# Reading an antibody interface on a cation transport ATPase, one replacement at a time

The surface in question belongs to a cation transport ATPase from Spirochaetaceae. The binder, an antibody Fv, covers the stretch from A15 to R30, then R41 to H44, and a patch from V63 to Y69. This surface mixes small polar residues (T18, S19, T23), greasy ones (V27, V63, I67) and basic ones (R30, R41, R66).

Binder residues carry the prefix H: (heavy chain) or L: (light chain); residues without a prefix are the target's. Numbering runs sequentially along each chain. Every structure and every outcome here is computed, not measured.

Target sequence: MNNERTTAILDVDGATCTSCVYTIEHVGKRIKGVNDVYVDRASHQIQLDYDGNPDTVEKLITVVQRIGYNARLQQ

Starting design: VH: QVQLQQSGAEVMKPGASVKISCKGTGYTFTYYITEWVKQRPGHGLERIGEIFPEFGFTNYNEKFRGKATFTADKSSKTAYMQLSSLTSEDSAVYYCARRIPPLSFVRYWGQGTSVTVSS VL: DVLMTQTPLSLPVSLGDQASISCRSSQSLLYSDGNSEFEWYLQKPGQSPKLLIYKASNRASGVPDRFSGSGSGTDFTLKISRVEAEDLGVYYCFQSYELPATFGGGTKLEIK

In silico complex, binder last:
Amino acid sequence: MNNERTTAILDVDGATCTSCVYTIEHVGKRIKGVNDVYVDRASHQIQLDYDGNPDTVEKLITVVQRIGYNARLQQ
Amino acid sequence: QVQLQQSGAEVMKPGASVKISCKGTGYTFTYYITEWVKQRPGHGLERIGEIFPEFGFTNYNEKFRGKATFTADKSSKTAYMQLSSLTSEDSAVYYCARRIPPLSFVRYWGQGTSVTVSS
Amino acid sequence: DVLMTQTPLSLPVSLGDQASISCRSSQSLLYSDGNSEFEWYLQKPGQSPKLLIYKASNRASGVPDRFSGSGSGTDFTLKISRVEAEDLGVYYCFQSYELPATFGGGTKLEIK
């Protein structure tokens, strides 16, 4: 059983509005496997602290898309 | 063609509550953000807040916390705003506006709902 | 709250004139990438507001090119190169950079 926390960075196309940032962070934090979500508006990035499961990343990308932005996992 | 249809005008007594609806048609998506806006003569436009129905998420301008309550029915693409404890300051035209992916930078507006609170 | 101050409150024009409407925010709306979460709306009499400009300078679909938005940070301008009758109404600026998102007080464009 692996309890390790993993960090990922996602790139977001374009600047996000403040209400969208708030929604991404609060809804994203409710995803199973997510420990924390931070949207860096200046760099157009999302910092994800999570369980390392690729499905967790995919769910966050879906949330971002449903708000109206595109997000991609950074290499 | 995206269209937002709001419920009809309301004439209310002070202290009552009113519920305004906003139904979307002309798009296939069931996930959307609905924003609510108040317009009172001499006060311009004031944003009340928003609801994201898919996630049960609401965000209110603090000025309207306790005054406005947002709900939604995703299957009918209908959002609701209830205004409680009505006073003459609540007399206004209320608009809904929606952001629908992938066009979330473009807002579609309802026709407005007039609420008149008469003494 | 971010206060959005529009000037002038009323702008009388003749058809064909150039019009210029200003909006000043009480704090910067500028991201480091040069974009601003700033919009212009037009509300014609008896109608709902309609988006004209998003992110300070981008025309919304169907908006004539006689409308142009400019500015960044705290100072924004909407210009109409040749006013037509359908341009009359109240213009609002709007910021979504900081919660709560706020509108300006409006500028009424009307015939002289």
């Amino acid at each position: 059983m692996n309890n390790e926390r993993t960090t990922a960075i996602l790139d977001v196309d374009g600047a996000t509005c403040t209400s969208c940032v708030y929604t991404i962070e609060h809804v994203g934090k409710r995803i199973k496997g997510v420990n924390d979500v931070y949207v860096d508006r200046a760099s157009h990035q999302i910092q994800l602290d999570y369980d390392g499961n690729p499905d967790t990343v995919e769910k966050l990308i879906t949330v971002v898309q449903r708000i109206g932005y595109n997000a991609r996992l950074q290499q | 063609q995206v269209q937002l249809q709001q419920s009809g005008a309301e004439v209310m007594k002070p202290g009552a509550s009113v519920k305004i609806s906003c139904k979307g048609t002309g798009y296939t998506f069931t996930y959307y953000i609905t924003e609510w806006v108040k317009q009172r003569p001499g006060h311009g436009l004031e944003r009340i807040g928003e609801i994201f129905p898919e996630f049960g998420f609401t965000n209110y301008n603090e000025k309207f916390r306790g005054k406005a309550t947002f709900t939604a029915d995703k299957s009918s693409k209908t959002a609701y705003m209830q205004l409680s404890s009505l006073t003459s300051e609540d007399s206004a035209v209320y608009y809904c506006a929606r952001r629908i992916p992938p066009l979330s930078f473009v807002r579609y507006w309802g026709q407005g709902t007039s609420v008149t609170v008469s003494s | 709250d971010v206060l959005m101050t529009q000037t002038p409150l009323s702008l009388p024009v003749s058809l064909g004139d150039q019009a210029s409407i200003s909006c000043r925010s009480s704090q910067s709306l500028l991201y480091s990438d040069g974009n601003s979460e700033f919009e212009w709306y037009l509300q014609k009499p008896g109608q709902s507001p309609k988006l004209l400009i998003y992110k300070a300078s981008n025309r919304a679909s169907g908006v004539p090119d006689r409308f142009s938005g400019s500015g960044s940070g705290t100072d924004f301008t909407l210009k109409i190169s040749r006013v037509e009758a359908e341009d009359l109404g109240v213009y609002y600026c709007f910021q979504s950079y900081e919660l709560p998102a706020t509108f300006g007080g409006g500028t009424k464009l009307e015939i002289k």

At the start, H:F52, H:E54, H:F55 and H:F57 in CDR-H2 meet the target's helices, while L:Y31, L:D33 and L:Y97 sit near R41 and H44. Each variant below is compared with the best design so far.

## 1. H:S104L and H:F105V

Q: In CDR-H3, H:S104 packs on G68, while neighbouring H:F105 has no steady target contact. Evaluate H:S104L with H:F105V: better binder, worse binder, or equivalent?

A: Worse binder, by prediction. The model finds no reliable placement, so the new contacts cannot be read. Extra bulk beside G68 may be hard to fit, but the pair leaves the blame unassigned. The starting design stays the best so far.

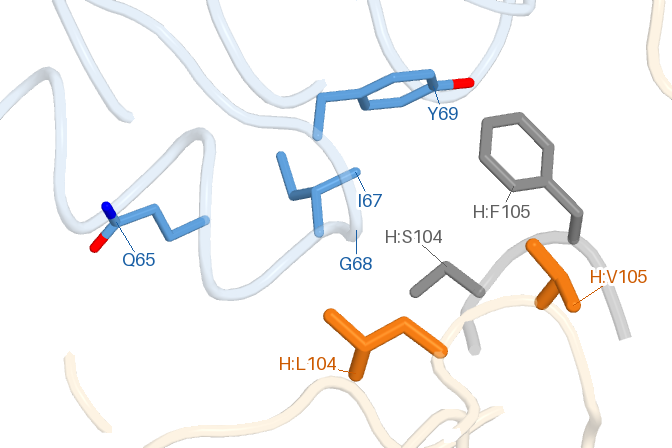
Close-up of H:S104L and H:F105V near Q65, I67, G68 and Y69, with old side chains gray, new ones orange and target residues blue. These views use one predicted model apiece and draw its polar contacts as dashes; some don't hold up in repeat predictions, and the text doesn't count them.

## 2. H:F55L and H:F57D

Q: Both residues sit in CDR-H2. H:F55 packs on V27 and V63, and its backbone hydrogen-bonds to R30; H:F57 packs on Y22, T23, H26 and V27. What do H:F55L and H:F57D together do to binding?

A: They are predicted to weaken it. No trustworthy pose emerges. Two aromatic rings are gone and a charge now sits in a largely uncharged pocket, a plausible cause, though the two replacements cannot be separated. The starting design is kept.

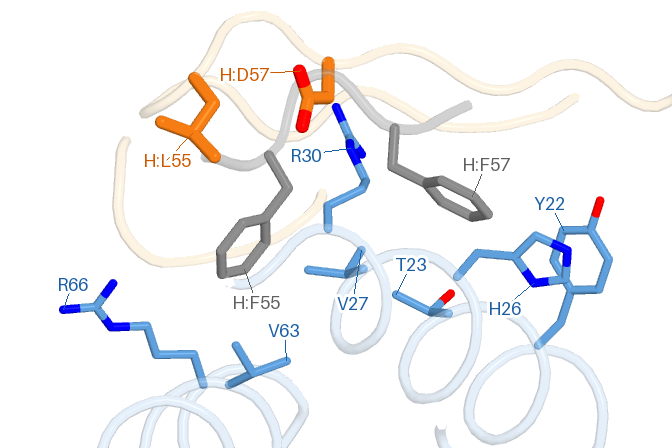
Close-up of H:F55L and H:F57D, laid onto the earlier design's pose, near Y22, T23, H26, V27, R30, V63 and R66.

## 3. H:F105A

Q: H:F105 again, this time alone. It still has no steady contact with the target. What verdict would you give H:F105A for binding the target?

A: Neutral; predicted binding is about flat. H:A105 makes no steady contact either, so removing the ring probably costs the interface little. The starting design remains the reference.

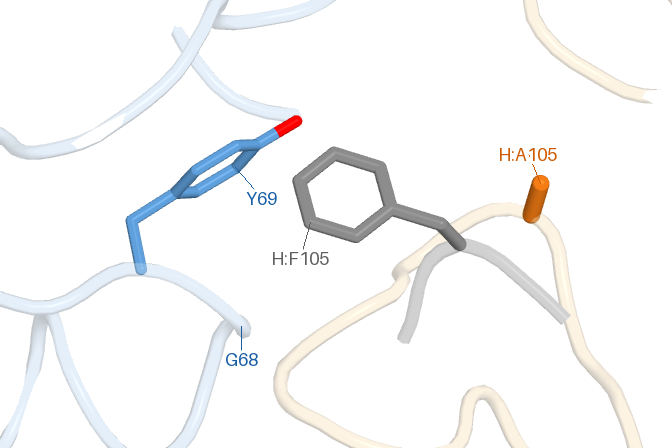
Close-up of H:F105A, with G68 and Y69 of the target.

## 4. H:I33Y

Q: H:I33, in CDR-H1, only comes near I67. Is binding to the target preserved, improved, or reduced following H:I33Y?

A: Improved, and by a large margin in the prediction. H:Y33 packs on S19 and hydrogen-bonds to the S19 backbone and to T23. H:F55 also gains packing on I67, although H:F52 loses T23. The larger aromatic side chain likely fills this spot better; this variant alone cannot say how much the hydrogen bonds matter. H:I33Y is carried forward.

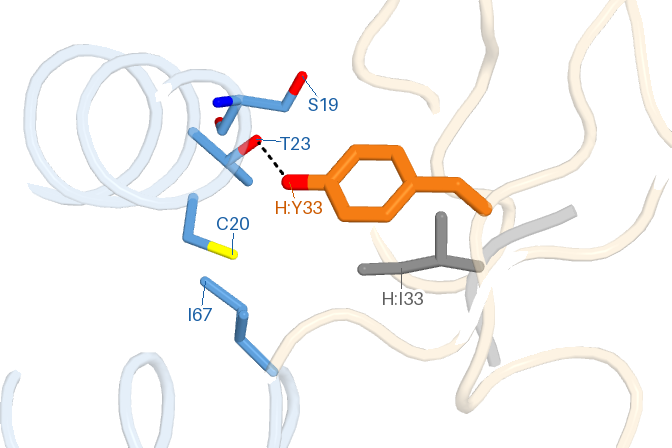
Close-up of H:I33Y beside S19, C20, T23 and I67.

## 5. H:F52N

Q: In the best design so far, H:F52 of CDR-H2 packs on I67. Evaluate H:F52N: better binder, worse binder, or equivalent?

A: A far worse binder, according to the model, which no longer settles on a dependable pose. A small polar side chain is probably a poor partner for greasy I67. H:F52 stays.

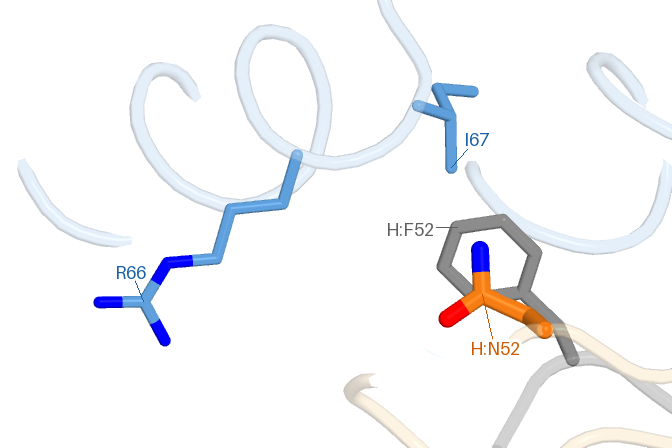
Close-up of H:F52N, with R66 and I67 of the target.

## 6. H:F55Y and L:D33N

Q: H:F55 now packs on V27, V63, R66 and I67. Across the interface, L:D33 in CDR-L1 packs on R41. What does combining H:F55Y with L:D33N do to binding?

A: It is expected to weaken binding. H:Y55 keeps V27, V63 and R66 and gains a backbone hydrogen bond to R30, but loses I67. L:N33 leaves R41 and merely approaches A15. Losing a negative charge near basic R41 may hurt, yet the added hydroxyl could too. Neither replacement is kept.

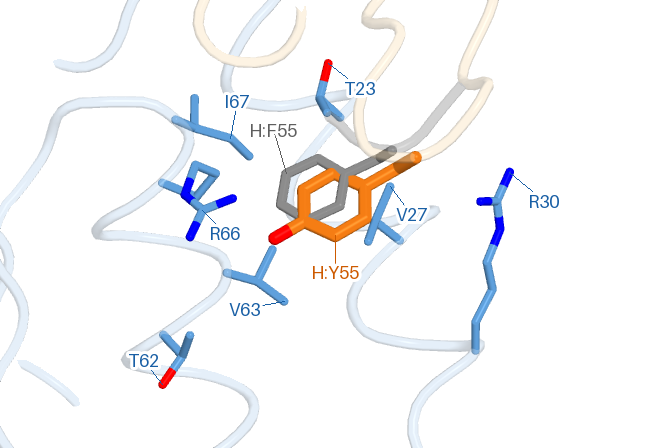
Close-up of H:F55Y among T23, V27, R30, T62, V63, R66 and I67.

## 7. H:R99K and H:P102K

Q: Both positions are in CDR-H3. H:R99 hydrogen-bonds to S19, and H:P102 packs on G68 and Y69. What verdict would you give H:R99K with H:P102K for binding the target?

A: Favourable; predicted binding goes up. H:K99 keeps the bond to S19. H:K102 holds Y69 and forms a salt bridge with D13, while H:S104 now packs on C17. The new pairing of opposite charges is a likely contributor, but the gain belongs to the pair. Both lysines join H:Y33 in the best design so far.

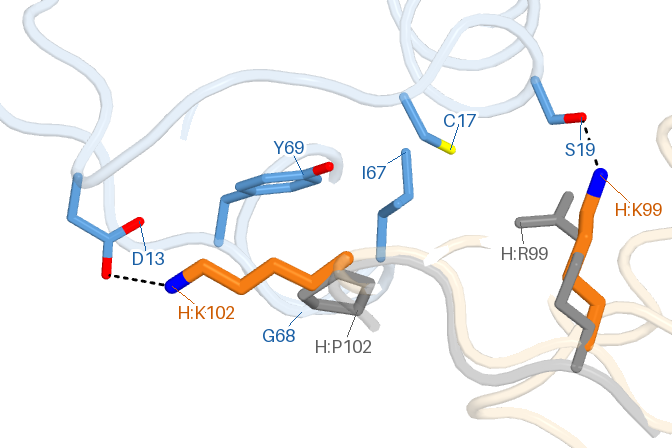
Close-up of H:R99K and H:P102K near D13, C17, S19, I67, G68 and Y69.

## 8. H:F57V

Q: H:F57 packs on Y22, T23, H26 and V27. Is binding to the target preserved, improved, or reduced following H:F57V?

A: Preserved, more or less, in the prediction. H:V57 keeps only Y22. Nearby, H:N59 packs on Y22, and the backbones of H:F55 and H:T58 bond to R30 and Y22, while L:D33 lets go of R41. These gains may offset the smaller side chain. H:F57 is retained.

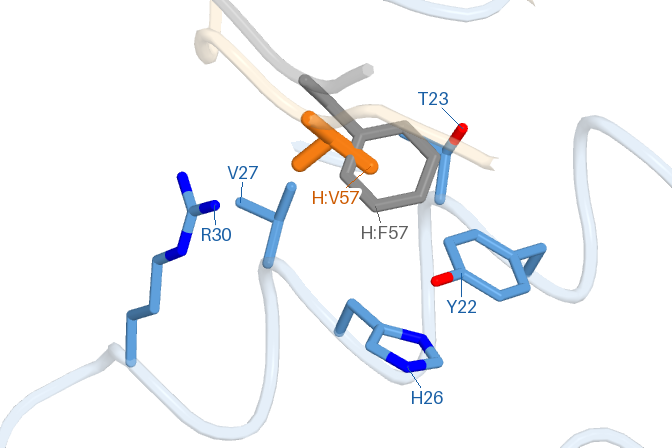
Close-up of H:F57V, with Y22, T23, H26, V27 and R30 of the target.

## 9. H:F52T

Q: H:F52 is still packed on I67. Evaluate H:F52T: better binder, worse binder, or equivalent?

A: Far worse binder, the model predicts. H:T52 only comes near T23. H:Y31 moves onto I67 and H:F55 onto T23, without rescuing the score. As with asparagine, the small polar side chain probably gives up too much greasy surface. The best design so far is unchanged.

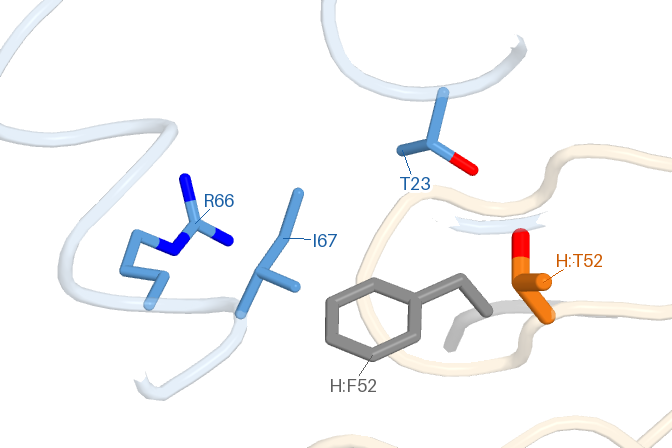
Close-up of H:F52T beside T23, R66 and I67.

## 10. H:Y33I

Q: This variant puts isoleucine back at position 33 with both lysines in place. H:Y33 packs on S19 and hydrogen-bonds to T23 and to the backbones of S19 and C20. What does H:Y33I do to binding?

A: It is predicted to weaken binding. H:I33 has no steady contact, H:F52 and H:F55 lose I67, and H:K102 trades its D13 salt bridge for a backbone bond with I67. This fits a preference for an aromatic side chain here. H:Y33 stays.

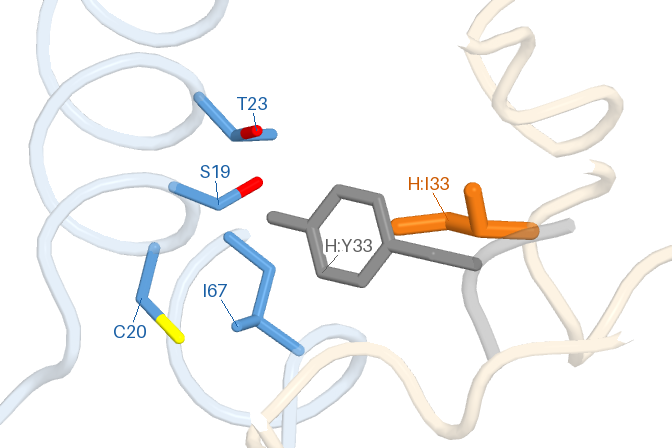
Close-up of H:Y33I, with S19, C20, T23 and I67 of the target.

## 11. L:F38L

Q: L:F38 lies in CDR-L1 but has no steady target contact. What verdict would you give L:F38L for binding the target?

A: Neutral; computed binding is roughly flat. L:L38 touches nothing steadily either. Around it, L:Y31 takes up A15 and R41 as L:D33 leaves R41, a reshuffle with no clear net effect. L:F38 is kept.

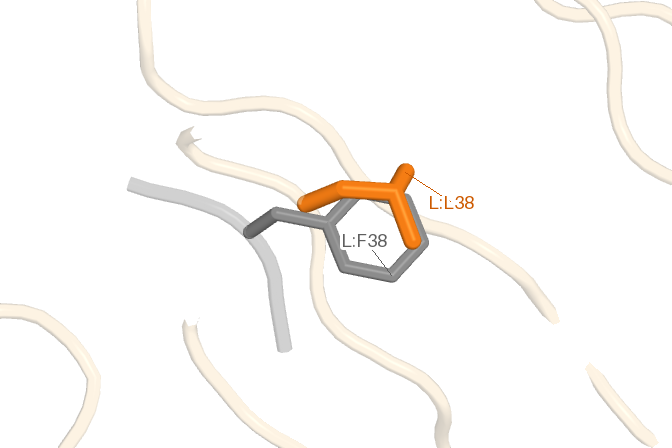
Close-up of L:F38L, with no target residue near enough to be drawn.

## 12. H:F57N and L:E37D

Q: H:F57 packs on Y22, T23, H26 and V27. L:E37, in CDR-L1, packs on C17, hydrogen-bonds to the T18 backbone and forms a salt bridge with R41. Is binding to the target preserved, improved, or reduced following H:F57N with L:E37D?

A: Preserved, approximately, by prediction. H:N57 hydrogen-bonds to T23 and packs on V27. L:D37 loses C17 and T18 but holds the salt bridge, as its unchanged charge allows. The earlier residues remain in the best design so far.

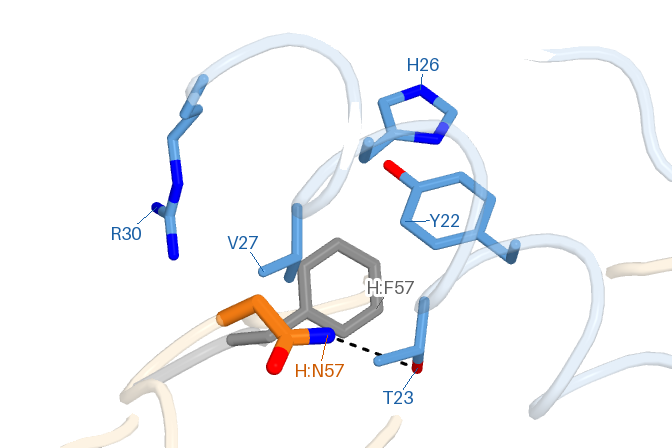
Close-up of H:F57N among Y22, T23, H26, V27 and R30.

## 13. H:F57E and L:L99V

Q: H:F57 has the same four neighbours, and L:L99 in CDR-L3 packs on T18 and Y22. Evaluate H:F57E with L:L99V: better binder, worse binder, or equivalent?

A: Far worse binder, in the model's estimate, with no dependable pose. An acid among mostly uncharged neighbours is a reasonable suspect, but the trimmed L:L99 may share the blame. Both replacements are dropped.

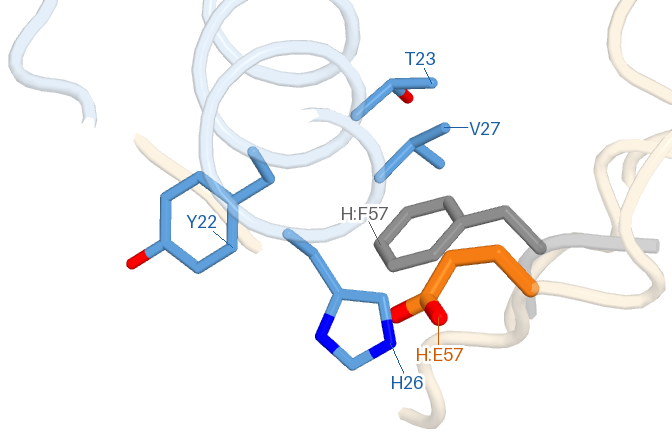
Close-up of H:F57E, laid onto the earlier design's pose, near Y22, T23, H26 and V27.

## 14. L:S32G and L:Y97I

Q: L:S32 in CDR-L1 only approaches A42. L:Y97 in CDR-L3 packs on R41, and its backbone hydrogen-bonds to T18. What do L:S32G and L:Y97I together do to binding?

A: Nothing notable; predicted binding holds about steady. L:G32 stays near A42. L:I97 loses R41 but keeps its backbone bond to T18, which does not rely on the side chain. L:Y31 now packs on R41. The best design so far stands.

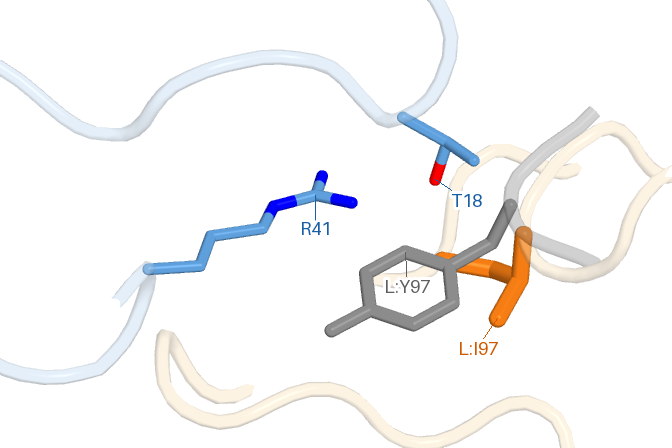
Close-up of L:Y97I, with T18 and R41 of the target.

## 15. H:Y33F

Q: H:Y33 packs on S19 and hydrogen-bonds to T23 and the backbones of S19 and C20. What verdict would you give H:Y33F for binding the target?

A: Neutral; predicted binding is about flat. H:F33 packs on S19 and C20 without those hydrogen bonds. The ring therefore appears to matter more than the hydroxyl. H:Y33 is retained.

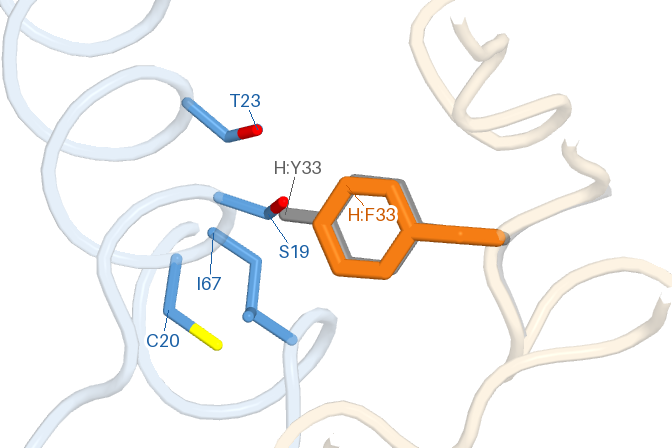
Close-up of H:Y33F beside S19, C20, T23 and I67.

## 16. H:K102P and L:S96T

Q: H:K102 forms a salt bridge with D13 and packs on Y69; L:S96 in CDR-L3 sits near T18. Is binding to the target preserved, improved, or reduced following H:K102P with L:S96T?

A: Reduced, by prediction. H:P102 packs on G68 and Y69 but cannot replace the salt bridge. L:T96 gains a backbone hydrogen bond to T18. The lost charge pairing may explain the drop, though L:S96T is not cleared. H:K102 and L:S96 stay.

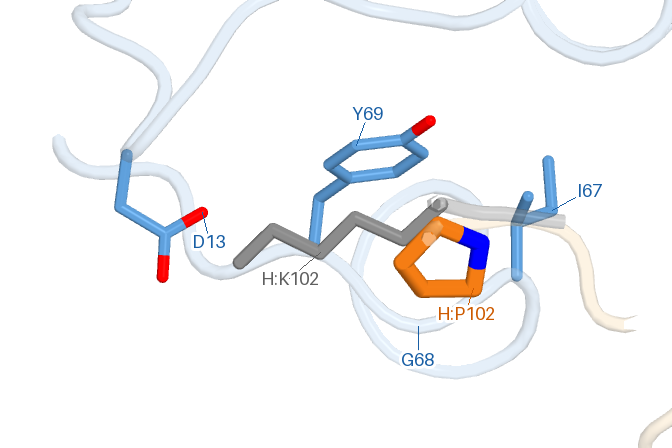
Close-up of H:K102P, with D13, I67, G68 and Y69 of the target.

## 17. H:G56D and H:T58S

Q: Neither H:G56 nor H:T58, both in CDR-H2, has a steady target contact. Evaluate H:G56D with H:T58S: better binder, worse binder, or equivalent?

A: Better binder, the model predicts. H:D56 only comes near R30, and H:S58 still touches nothing. H:F55 gains packing on T23 and a backbone bond to R30. An acid near a basic residue could help, but the contacts explain the gain only partly. Both replacements are carried forward.

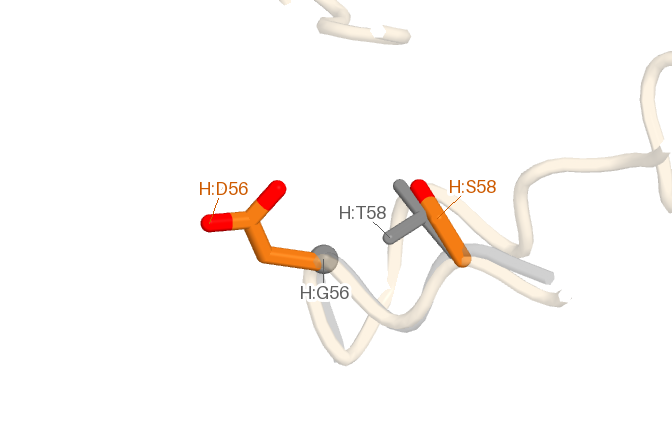
Close-up of H:G56D and H:T58S, with no target residue near enough to be drawn.

## 18. H:E50N and H:E54R

Q: In CDR-H2, H:E50 hydrogen-bonds to S19, and H:E54 packs on R66 and forms a salt bridge with it. What does H:E50N with H:E54R do to binding?

A: It is predicted to weaken binding severely. H:N50 is merely close to S19, and H:R54 puts a positive charge against positive R66. That repulsion is a likely cause, with the loss at H:E50 a possible second. Both glutamates stay.

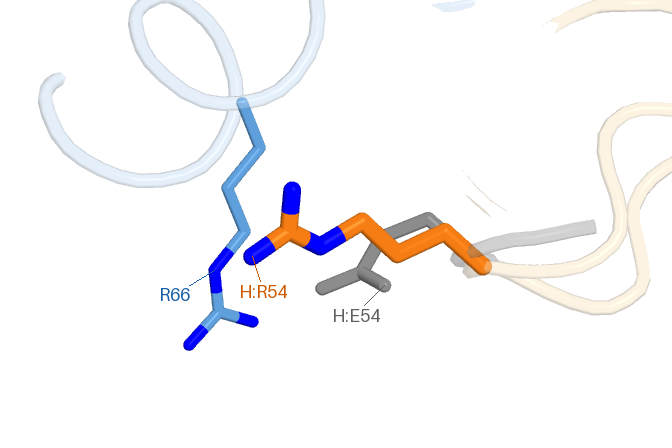
Close-up of H:E54R facing R66.

## What this target wants from a binder

The overall best is the design from variant 17, carrying H:I33Y, H:R99K, H:P102K, H:G56D and H:T58S. It is predicted to bind far better than the start.

Final design: VH: QVQLQQSGAEVMKPGASVKISCKGTGYTFTYYYTEWVKQRPGHGLERIGEIFPEFDFSNYNEKFRGKATFTADKSSKTAYMQLSSLTSEDSAVYYCARKIPKLSFVRYWGQGTSVTVSS VL: DVLMTQTPLSLPVSLGDQASISCRSSQSLLYSDGNSEFEWYLQKPGQSPKLLIYKASNRASGVPDRFSGSGSGTDFTLKISRVEAEDLGVYYCFQSYELPATFGGGTKLEIK

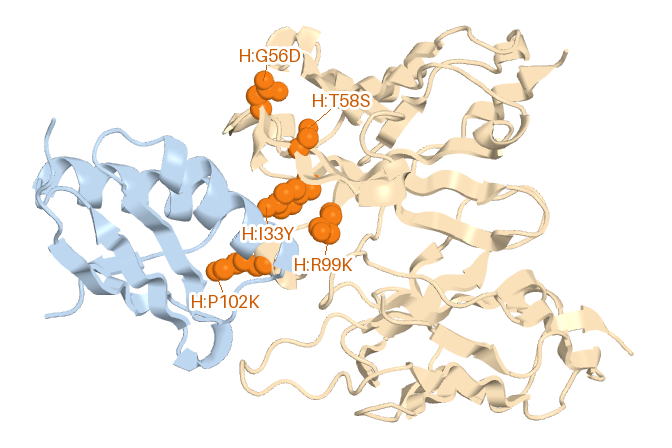
The whole final complex, with the target pale blue, the binder pale orange and the side chains that differ from the start as orange spheres.

The predictions favor a heavy chain that does most of the gripping. At H:33 they favor an aromatic side chain against S19: tyrosine and phenylalanine score alike, and isoleucine falls behind. At H:52 they favor phenylalanine on I67, and both small polar substitutes do badly. H:F55 has broad contacts, but its variants each came with a second replacement, so its exact needs are unsettled.

H:57 is more forgiving. Valine alone is tolerated, as is asparagine alongside L:E37D, while the acids appear only in losing pairs and are best avoided.

Charge should complement the target. Keep an acid at H:54 facing R66, and probably H:E50 near S19. Lysine at H:102 looks useful near D13 and Y69, but it was never tested alone, and in the final model it contacts G68 and Y69 rather than D13. The benefit of H:D56 near R30 is likewise shared with H:S58.

On the light chain, acids at L:33 and L:37 suit R41, though aspartate serves at L:37 in a paired test. H:F105 and L:F38 can shrink at little predicted cost. Be wary of bulk at H:104, where the only evidence is a losing pair.